Q: What surface of the target does the binder cover?

A: The target is a peptidylprolyl isomerase from Parabasalia. The modelled site spans several strands, their neighbouring loops and a few helical residues, with a mix of hydrophobic and polar side chains. All structures and binding outcomes here are computed predictions, not laboratory measurements.

Q: The target sequence is: MGFLLLFYLIKYIISLQANDSRLKIGIIKAAPNCDRWIEDGNWIYAHIVARVEGRDEPVLNTYNDKPMYLMVNNSKFIPGFNIGLRGACEFETRRITIPPELAYGDKFVDGLFGPQATWTVDAEILEILKDISI

The starting binder, a nanobody, is: QVQLVESGGGLVQAGGSLRLSCAASGRTVSNYVIGWFRQAPGKERDIVAAITWSSPSTYYADSVKGRFTISRDNAKNTVYLQMNSLKPEDTAVYYCNALDLFNPNVDEYDSWGQGTQVTVSS

Backbone model:
């Protein structure tokens, strides 16, 4: 018990201490088994909470509504979100800390976030849809 | 792309009130931020207030805090700007627009509409 908990804490701390120009991934809740994991092109059903540097409140929180369906490696998403979801196990909750160069860089939105803002996205993976046919 | 239509502008005396409406085209906007902007003649377009759809969180420019309130009606898919204690300096064309929170091109707003004129006489 103590060794496993310490191992997870160490992995989380190492993730937080990674290079600031790089993506950081922490595991908030591990999946019981990793029988299915996210690959590019998968659709997922997930709860998303997004936060941005400079604000205390989330800017997106699907727990107040309903989970999102989204395709991983969608070119219309910021790169850090796509990269951060790769390899996540079904039923895992992960925290993706996205540096500006993998988010919006020098772009900004007055009143919401400034340039060079770091984003944090918590993703609870509810379902991975490997073989969606229409 | 979400489509937004502004309405509710008009002529009002200083100290008066107006409520602006920003009606969405019926699409899901859960990942969007809806903002009210204004532009007076010869000035840049400035953000006035914003609301995030799903959290929700609000933002107000310092010049309007305590006087303006942004709100959302889920059933009508509409965002409102309640403007109280209006001043002549609030005179401008008011626009609403939407930002997709995950789009890496944040400057890909929907095209700006014609806006709604607010004129505050002294």
């Amino acid at each position: 018990m103590g060794f496993l908990l310490l191992f997870y804490l160490i992995k989380y701390i190492i993730s937080l201490q990674a290079n600031d120009s790089r993506l950081k991934i922490g595991i908030i809740k591990a999946a019981p088994n990793c029988d299915r994991w996210i690959e590019d092109g998968n659709w997922i059903y997930a709860h998303i909470v997004a936060r941005v540097e400079g604000r205390d409140e989330p800017v997106l929180n699907t727990y107040n509504d309903k989970p999102m369906y989204l395709m991983v490696n969608n070119s219309k998403f910021i790169p850090g979100f796509n990269i951060g979801l790769r390899g996540a196990c079904e039923f895992e909750t992960r925290r993706i800390t996205i540096p500006p160069e993998l988010a919006y860089g020098d772009k900004f939105v007055d009143g919401l976030f400034g340039p060079q803002a770091t984003w944090t996205v918590d993703a609870e993976i509810l379902e991975i849809l490997k073989d969606i046919s229409i | 792309q979400v489509q937004l239509v502004e309405s509710g502008g008009g002529l009002v005396q200083a100290g008066g009130s107006l409520r602006l409406s920003c009606a969405a085209s019926g699409r899901t906007v859960s990942n969007y931020v809806i903002g009210w902007f204004r532009q007076a003649p010869g000035k840049e377009r400035d953000i006035v207030a914003a609301i995030t759809w799903s959290s929700p969180s609000t933002y107000y420019a310092d010049s309007v805090k305590g006087r303006f309130t942004i709100s959302r009606d889920n059933a009508k898919n509409t965002v409102y700007l309640q403007m109280n204690s209006l001043k002549p300096e609030d005179t401008a064309v008011y626009y609403c627009n939407a930002l997709d929170l995950f789009n890496p091109n944040v400057d890909e707003y929907d095209s700006w509409g014609q806006g709604t004129q607010v004129t505050v006489s002294s």

How are they numbered, and where does the binder start out?

A: Numbering runs sequentially along each chain, with no antibody scheme. The starting design has no reliable placement on the target. Each trial builds on the current lead, meaning the best design so far, and is compared with it.

Q: What does changing valine 106 to leucine, in the binder's CDR3 loop, do to binding?

A: Predicted binding is about the same, so the starting design stays. Leucine is a slightly larger hydrophobic side chain, but neither version settles into a dependable position, leaving no contacts to compare.

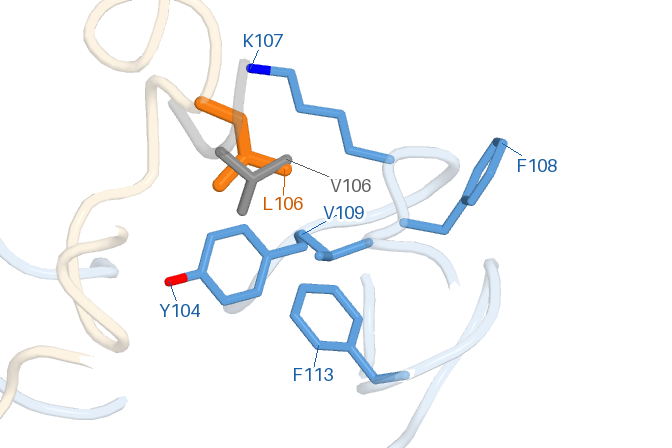
Valine 106 to leucine, with the old side chain gray, the new one orange, and target residues including Tyr104, Lys107 and Val109 blue. In every panel, a dashed line is a polar contact in that particular model; only those that persist from model to model count as bonds in the text.

Q: True or false: phenylalanine 102 to leucine, also in CDR3, changes binding very little.

A: False; predicted binding improves, and this becomes the current lead. The binder now takes a definite position. Its Leu102 rests against the target's Met68, Phe77 and Phe81 and forms a backbone-to-backbone hydrogen bond with target Ile78. Leucine may fit this hydrophobic patch better than a rigid ring, though there is no trustworthy placement of phenylalanine for comparison.

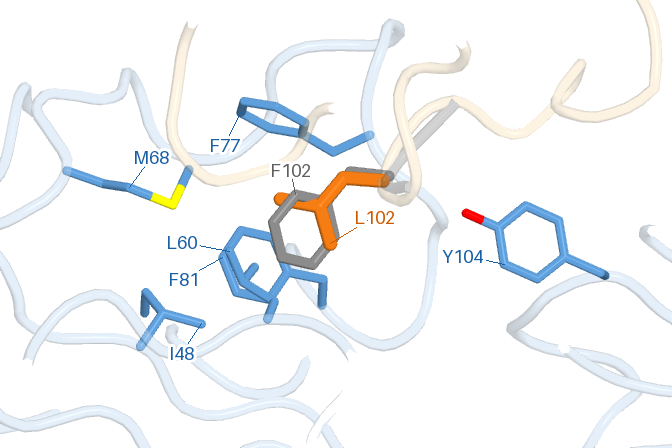
Phenylalanine 102 to leucine, with target residues including Met68, Phe77 and Phe81.

Q: If CDR3 took both leucine 101 to isoleucine and leucine 102 to arginine, would binding suffer?

A: Yes, it is predicted to suffer greatly, and the pair is dropped. In the current lead, Leu101 touches target Val59 and its backbone hydrogen-bonds to target Tyr104, while Leu102 occupies the hydrophobic patch. The variant cannot be placed reliably. A charge among those nonpolar side chains is a plausible cause, but isoleucine's different branching could contribute.

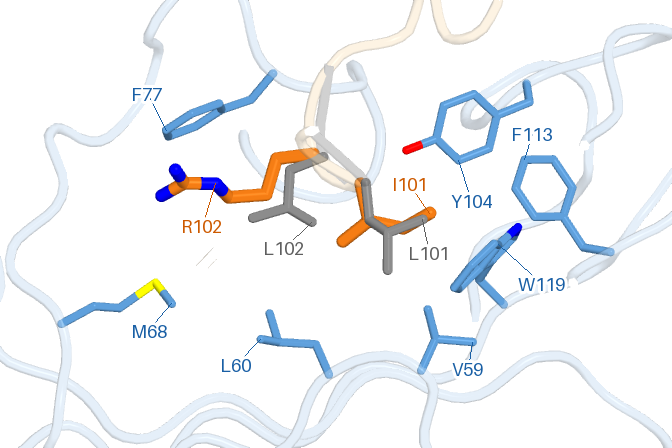
Leucine 101 to isoleucine and leucine 102 to arginine, with target residues including Val59, Met68 and Phe77.

Q: Is binding diminished with asparagine 105 to tyrosine and tyrosine 109 to leucine, both in CDR3?

A: Yes, modelled binding is diminished, so neither is kept. Binder Asn105 hydrogen-bonds to target Lys107, and binder Tyr109 only grazes target Val109. With both replaced, the binder's position becomes uncertain. Losing the hydrogen bond may matter, though the two effects cannot be separated.

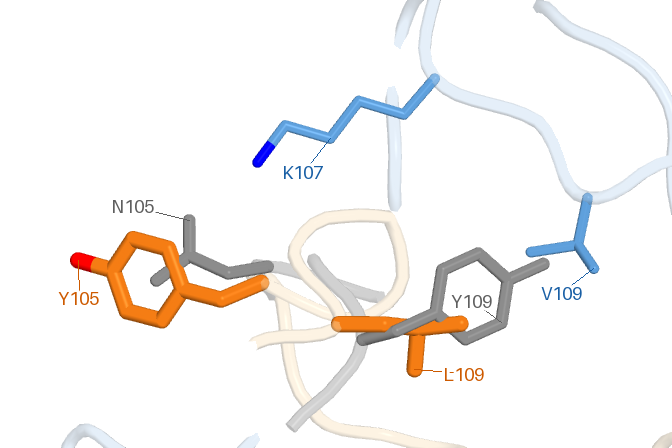
Asparagine 105 to tyrosine and tyrosine 109 to leucine, with target Lys107 and Val109.

Q: What follows from threonine 28 to asparagine in CDR1, together with aspartate 100 to glutamate in CDR3?

A: Predicted binding becomes stronger, and both enter the current lead. Their own contacts do not explain it: position 28 has no consistent partner before or after, and Glu100 loses the faint touch that Asp100 makes with target Tyr104.

Elsewhere, binder Leu102 trades target Phe77 for Trp119, binder Val106 gains contact with target Lys107, and binder Leu101 loses its backbone bond to target Tyr104. CDR3 may be settling differently, but neither substitution can take the credit alone.

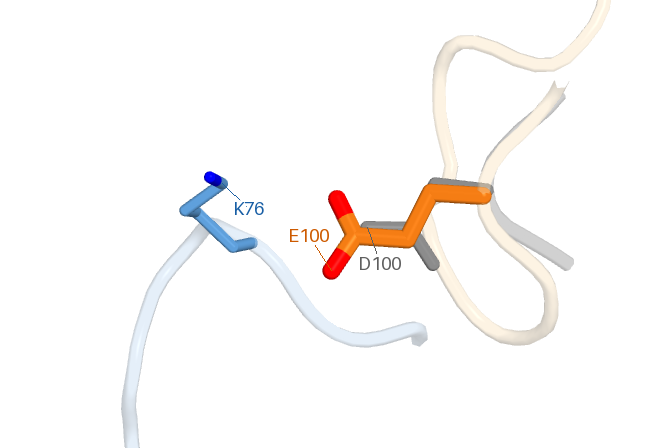
Aspartate 100 to glutamate, with target Lys76.

Q: True or false: tyrosine 59 to leucine in CDR2, plus asparagine 103 to phenylalanine in CDR3, makes little difference.

A: False; computed binding deteriorates sharply, and the current lead stands. Either residue at binder position 59 lies against target Gly111. Phe103 keeps the backbone bond to target Tyr104 and adds contact with target Lys76 and Phe77.

Binder Leu102 also picks up target Phe77, and binder Asn105 bonds to target Lys107. However, the binder's Pro104 and Val106 lose their contacts with target Ile78 and Lys107, respectively. The ring may disturb the loop, although these exchanges do not clearly explain so large a decline.

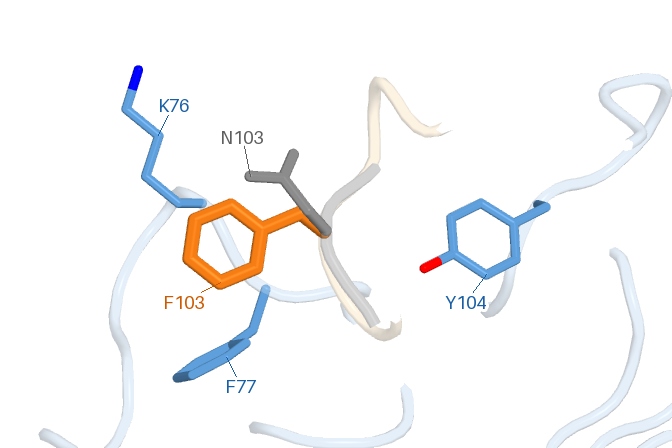
Asparagine 103 to phenylalanine, with target Lys76, Phe77 and Tyr104.

Q: Would binding suffer from serine 55 to tryptophan in CDR2?

A: Yes, it is expected to suffer, so serine stays. Ser55 hydrogen-bonds to the backbone of target Pro58, Val59 and Leu60, and its own backbone bonds to target Asn64. Tryptophan replaces these with a hydrogen bond to target Glu57 and packing against Pro58, Asn61 and Asn64. A small hydroxyl seems to suit this stretch of exposed backbone better than a bulky ring.

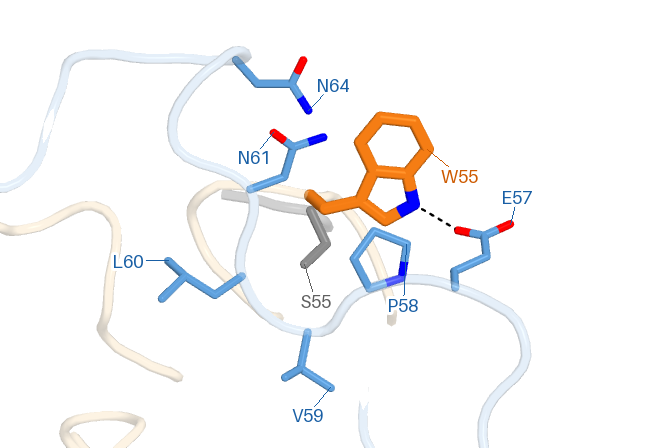
Serine 55 to tryptophan, with target Glu57 through Asn61 and Asn64.

Q: Is binding diminished in the variant combining threonine 52 to serine in CDR2 with leucine 101 to tryptophan in CDR3?

A: Yes, greatly diminished in the prediction, and both are discarded. The original residues each lie against target Val59, and both replacements hydrogen-bond to its backbone. Trp101 also spreads across the target's Val59, Leu60, Leu112, Phe113 and Trp119. Yet binder Ser57 loses its hydrogen bond to target Arg55, and binder Val106 leaves target Lys107. Accommodating the large ring may displace other parts of the interface, though the serine could share responsibility.

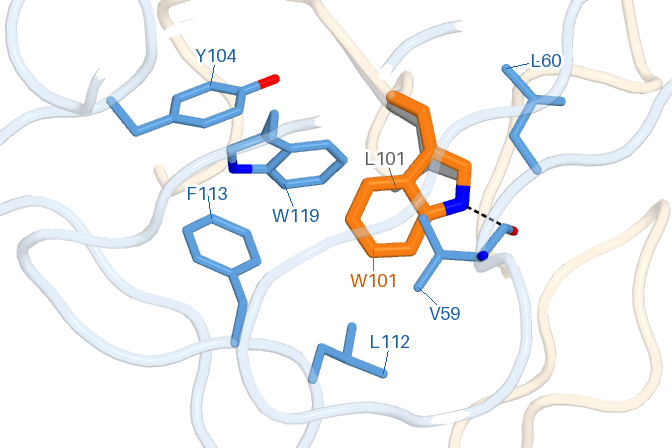
Leucine 101 to tryptophan, with target residues including Val59, Leu60, Phe113 and Trp119.

Q: What is the consequence of asparagine 31 to glycine in CDR1, along with tyrosine 59 to glutamine in CDR2?

A: Modelled binding becomes stronger, making this the current lead. Where Asn31 sits against target Leu60, glycine only brushes Leu60 and Met68. Gln59 preserves the contact with target Gly111 and adds a hydrogen bond to its backbone.

The binder's Arg27 and Asn28 now reach target Trp43 and Met68, respectively, and its Trp53 hydrogen-bonds to target Asp65. Binder Thr52 lets go of target Val59, and binder Pro104 of target Lys76. Glycine may free CDR1 to settle while glutamine's amide secures CDR2, but neither is tested alone.

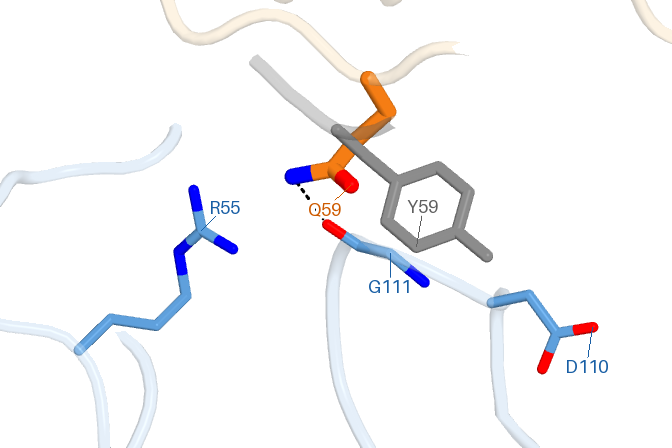
Tyrosine 59 to glutamine, with target Arg55, Asp110 and Gly111.

Q: True or false: asparagine 103 to serine in CDR3 changes binding very little.

A: True, as predicted binding is about level; the current lead keeps asparagine. The bond to target Tyr104 comes from this residue's backbone and survives, which may be why another small polar side chain serves. Binder Asp107 gains contact with target Lys107, while binder Pro104 loses target Ile78.

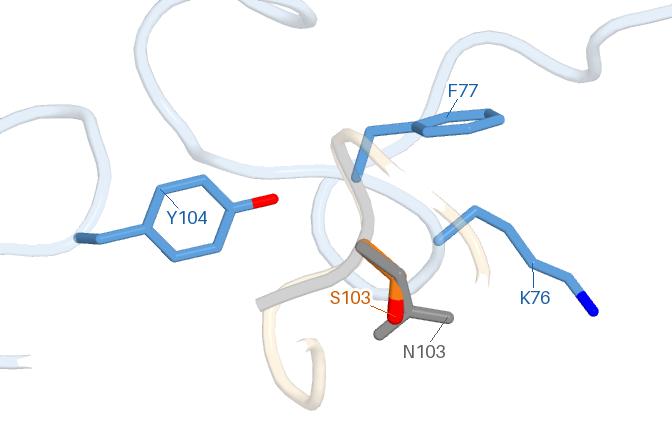
Asparagine 103 to serine, with target Lys76, Phe77 and Tyr104.

Q: If leucine 99 to arginine accompanied asparagine 103 to serine in CDR3, would binding suffer?

A: Yes, predicted binding suffers, and the pair is set aside. Leu99 rests on target Val109, which arginine hardly reaches, while Ser103 retains the backbone bond to target Tyr104. The binder's Pro56 and Pro104 gain target Glu57 and Lys76, respectively. However, binder Trp53 loses its bond to target Asp65, and binder Ser55 its packing against target Pro58 and Leu60. Since serine alone is tolerated, arginine is the likelier cause.

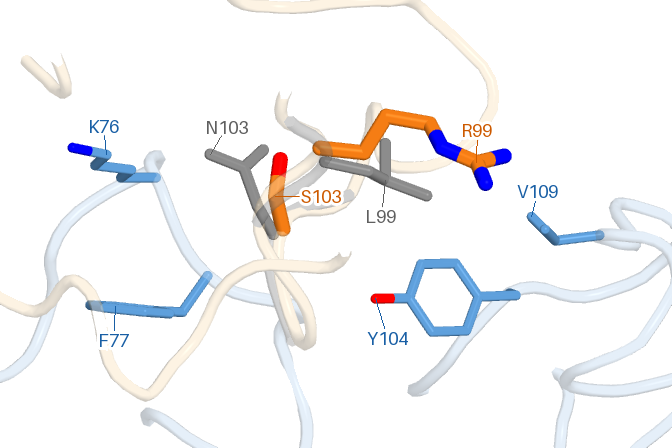
Leucine 99 to arginine and asparagine 103 to serine, with target Lys76, Phe77, Tyr104 and Val109.

Q: Is binding diminished by leucine 99 to arginine alone?

A: Yes, computed binding is diminished, so leucine remains. Contact with target Val109 again fades, and the binder's Trp53 and Ser55 suffer the same losses. New contacts from binder Val33, Pro104 and Asp107 to target Leu112, Lys76 and Lys107, respectively, do not compensate. This isolates the arginine and suggests that the target's nonpolar valine prefers a hydrophobic neighbour.

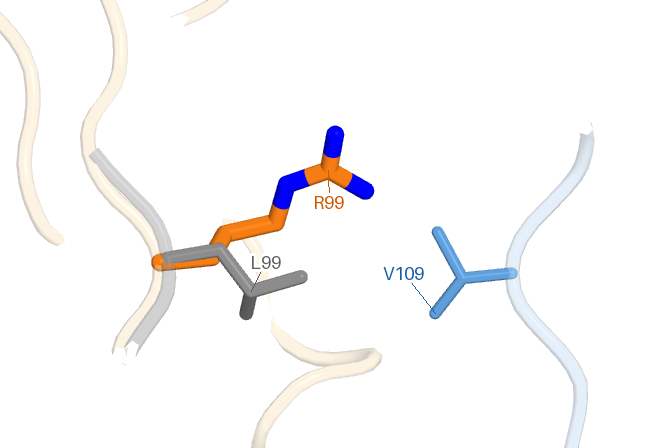
Leucine 99 to arginine, with target Val109.

Q: What happens with arginine 27 to glutamate in CDR1 and valine 106 to phenylalanine in CDR3?

A: Predicted binding becomes weaker, and neither is adopted. Arg27 lies against the target's Trp43 and Tyr69, whereas glutamate finds no lasting partner. Binder Ser30 also loses its packing against target Asp65. Phe106 keeps valine's contacts with target Tyr104, Lys107 and Val109 and adds Phe113. Binder Pro104 gains target Lys76, and binder Asp107 forms a salt bridge with target Lys107.

Aromatic rings generally welcome arginine's flat, positive end, so its loss may outweigh those gains, but the phenylalanine's effect is not isolated.

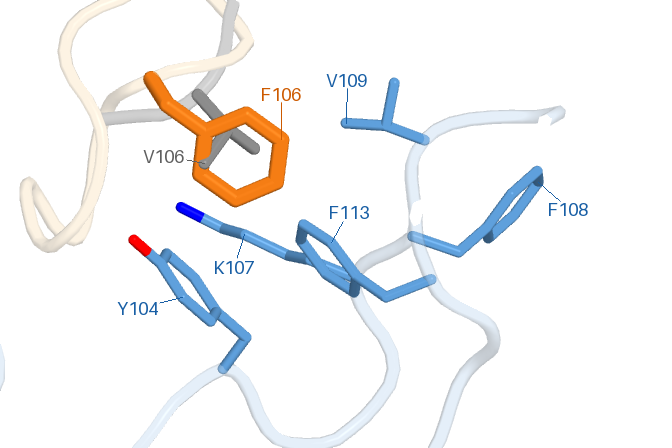
Valine 106 to phenylalanine, with target residues including Tyr104, Lys107, Val109 and Phe113.

Q: True or false: leucine 102 to aspartate with proline 104 to alanine, both in CDR3, leaves binding much the same.

A: False; modelled binding deteriorates severely, and the current lead is retained. There, Leu102 nestles against target Phe81 and Trp119, with backbone bonds to target Ile78 and Tyr104. Binder Pro104 meets target Phe77 and Ile78, with a backbone bond to target Lys107. The variant has no dependable placement. Burying a charge is probably costly, and removing proline may loosen the loop; either or both could be responsible.

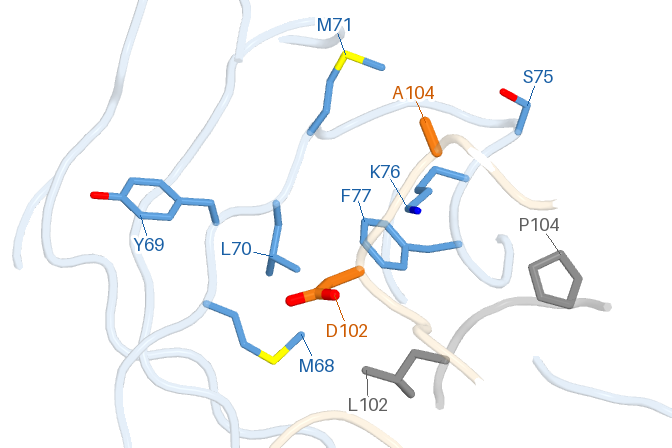
Leucine 102 to aspartate and proline 104 to alanine, overlaid on the earlier design's pose, with target residues including Met68, Lys76 and Phe77.

Q: Would binding suffer with leucine 101 to methionine in CDR3?

A: Yes, it is predicted to suffer, so leucine is kept. Methionine maintains leucine's contact with target Leu60 and adds Val59. Binder Val33 gains target Leu112, and binder Asp107 forms a salt bridge with target Lys107. But binder Ser55 loses its packing against target Pro58, and binder Gln59 its hydrogen bond to target Gly111. The longer side chain may shift the binder at CDR2's expense.

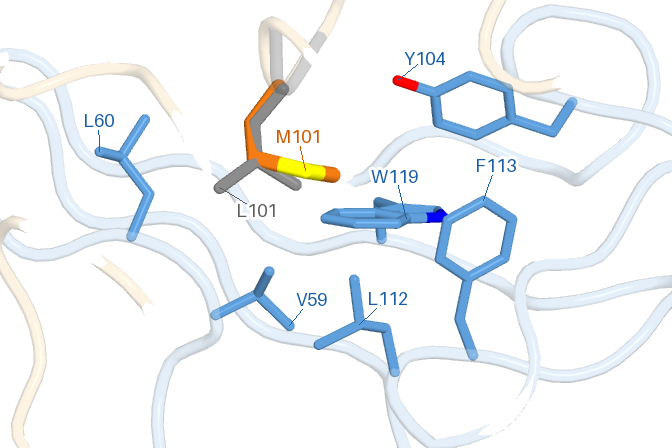
Leucine 101 to methionine, with target residues including Val59, Leu60 and Leu112.

Q: Which design is best overall?

A: The one carrying threonine 28 to asparagine, asparagine 31 to glycine, tyrosine 59 to glutamine, aspartate 100 to glutamate and phenylalanine 102 to leucine. Its predicted binding is far better than the starting design's, with moderate confidence in the interface.

Its sequence is: QVQLVESGGGLVQAGGSLRLSCAASGRNVSGYVIGWFRQAPGKERDIVAAITWSSPSTQYADSVKGRFTISRDNAKNTVYLQMNSLKPEDTAVYYCNALELLNPNVDEYDSWGQGTQVTVSS

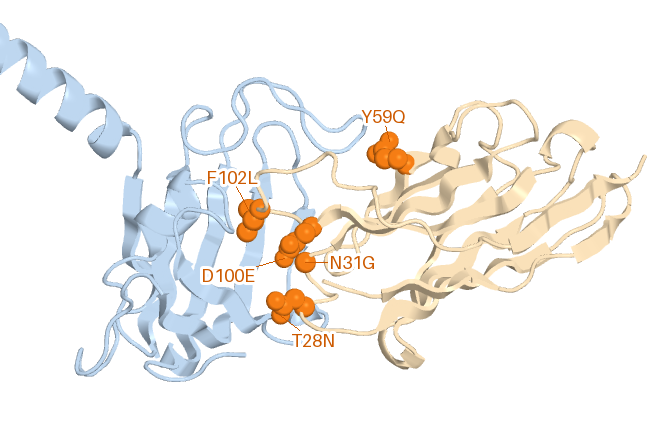
The whole final complex, with the target pale blue, the binder pale orange and side chains that differ from the start as orange spheres.

Q: What does this target want from a binder?

A: In CDR3, the predictions favor moderately sized hydrophobic side chains. Leu102, the only improvement isolated to one substitution, sits against target Phe81 and Trp119. Around it, binder Leu99 meets target Val109, Leu101 meets target Leu60, Pro104 meets target Phe77 and Ile78, and Val106 meets target Tyr104, Lys107 and Val109. Binder position 103 bonds through its backbone and accepts asparagine or serine. In the final model, binder Glu100 also forms a salt bridge with target Lys76.

In CDR2 they favor hydrogen bonding: small Ser54 and Ser55 to the target backbone around Pro58 to Asn61, Gln59 to target Gly111, Ser57 to target Arg55, and Trp53 to target Asp65. In CDR1 they favor Arg27 beside target Trp43 and Tyr69, Asn28 beside target Met68, and glycine at 31, although that evidence comes from paired substitutions.

They disfavor arginine at binder position 99, tryptophan at 55 and methionine at 101. Paired trials also caution against a charge at 102, tryptophan at 101 and phenylalanine at 103. Extra contact at one position is a poor guide here, because it repeatedly comes with losses elsewhere and weaker predicted binding.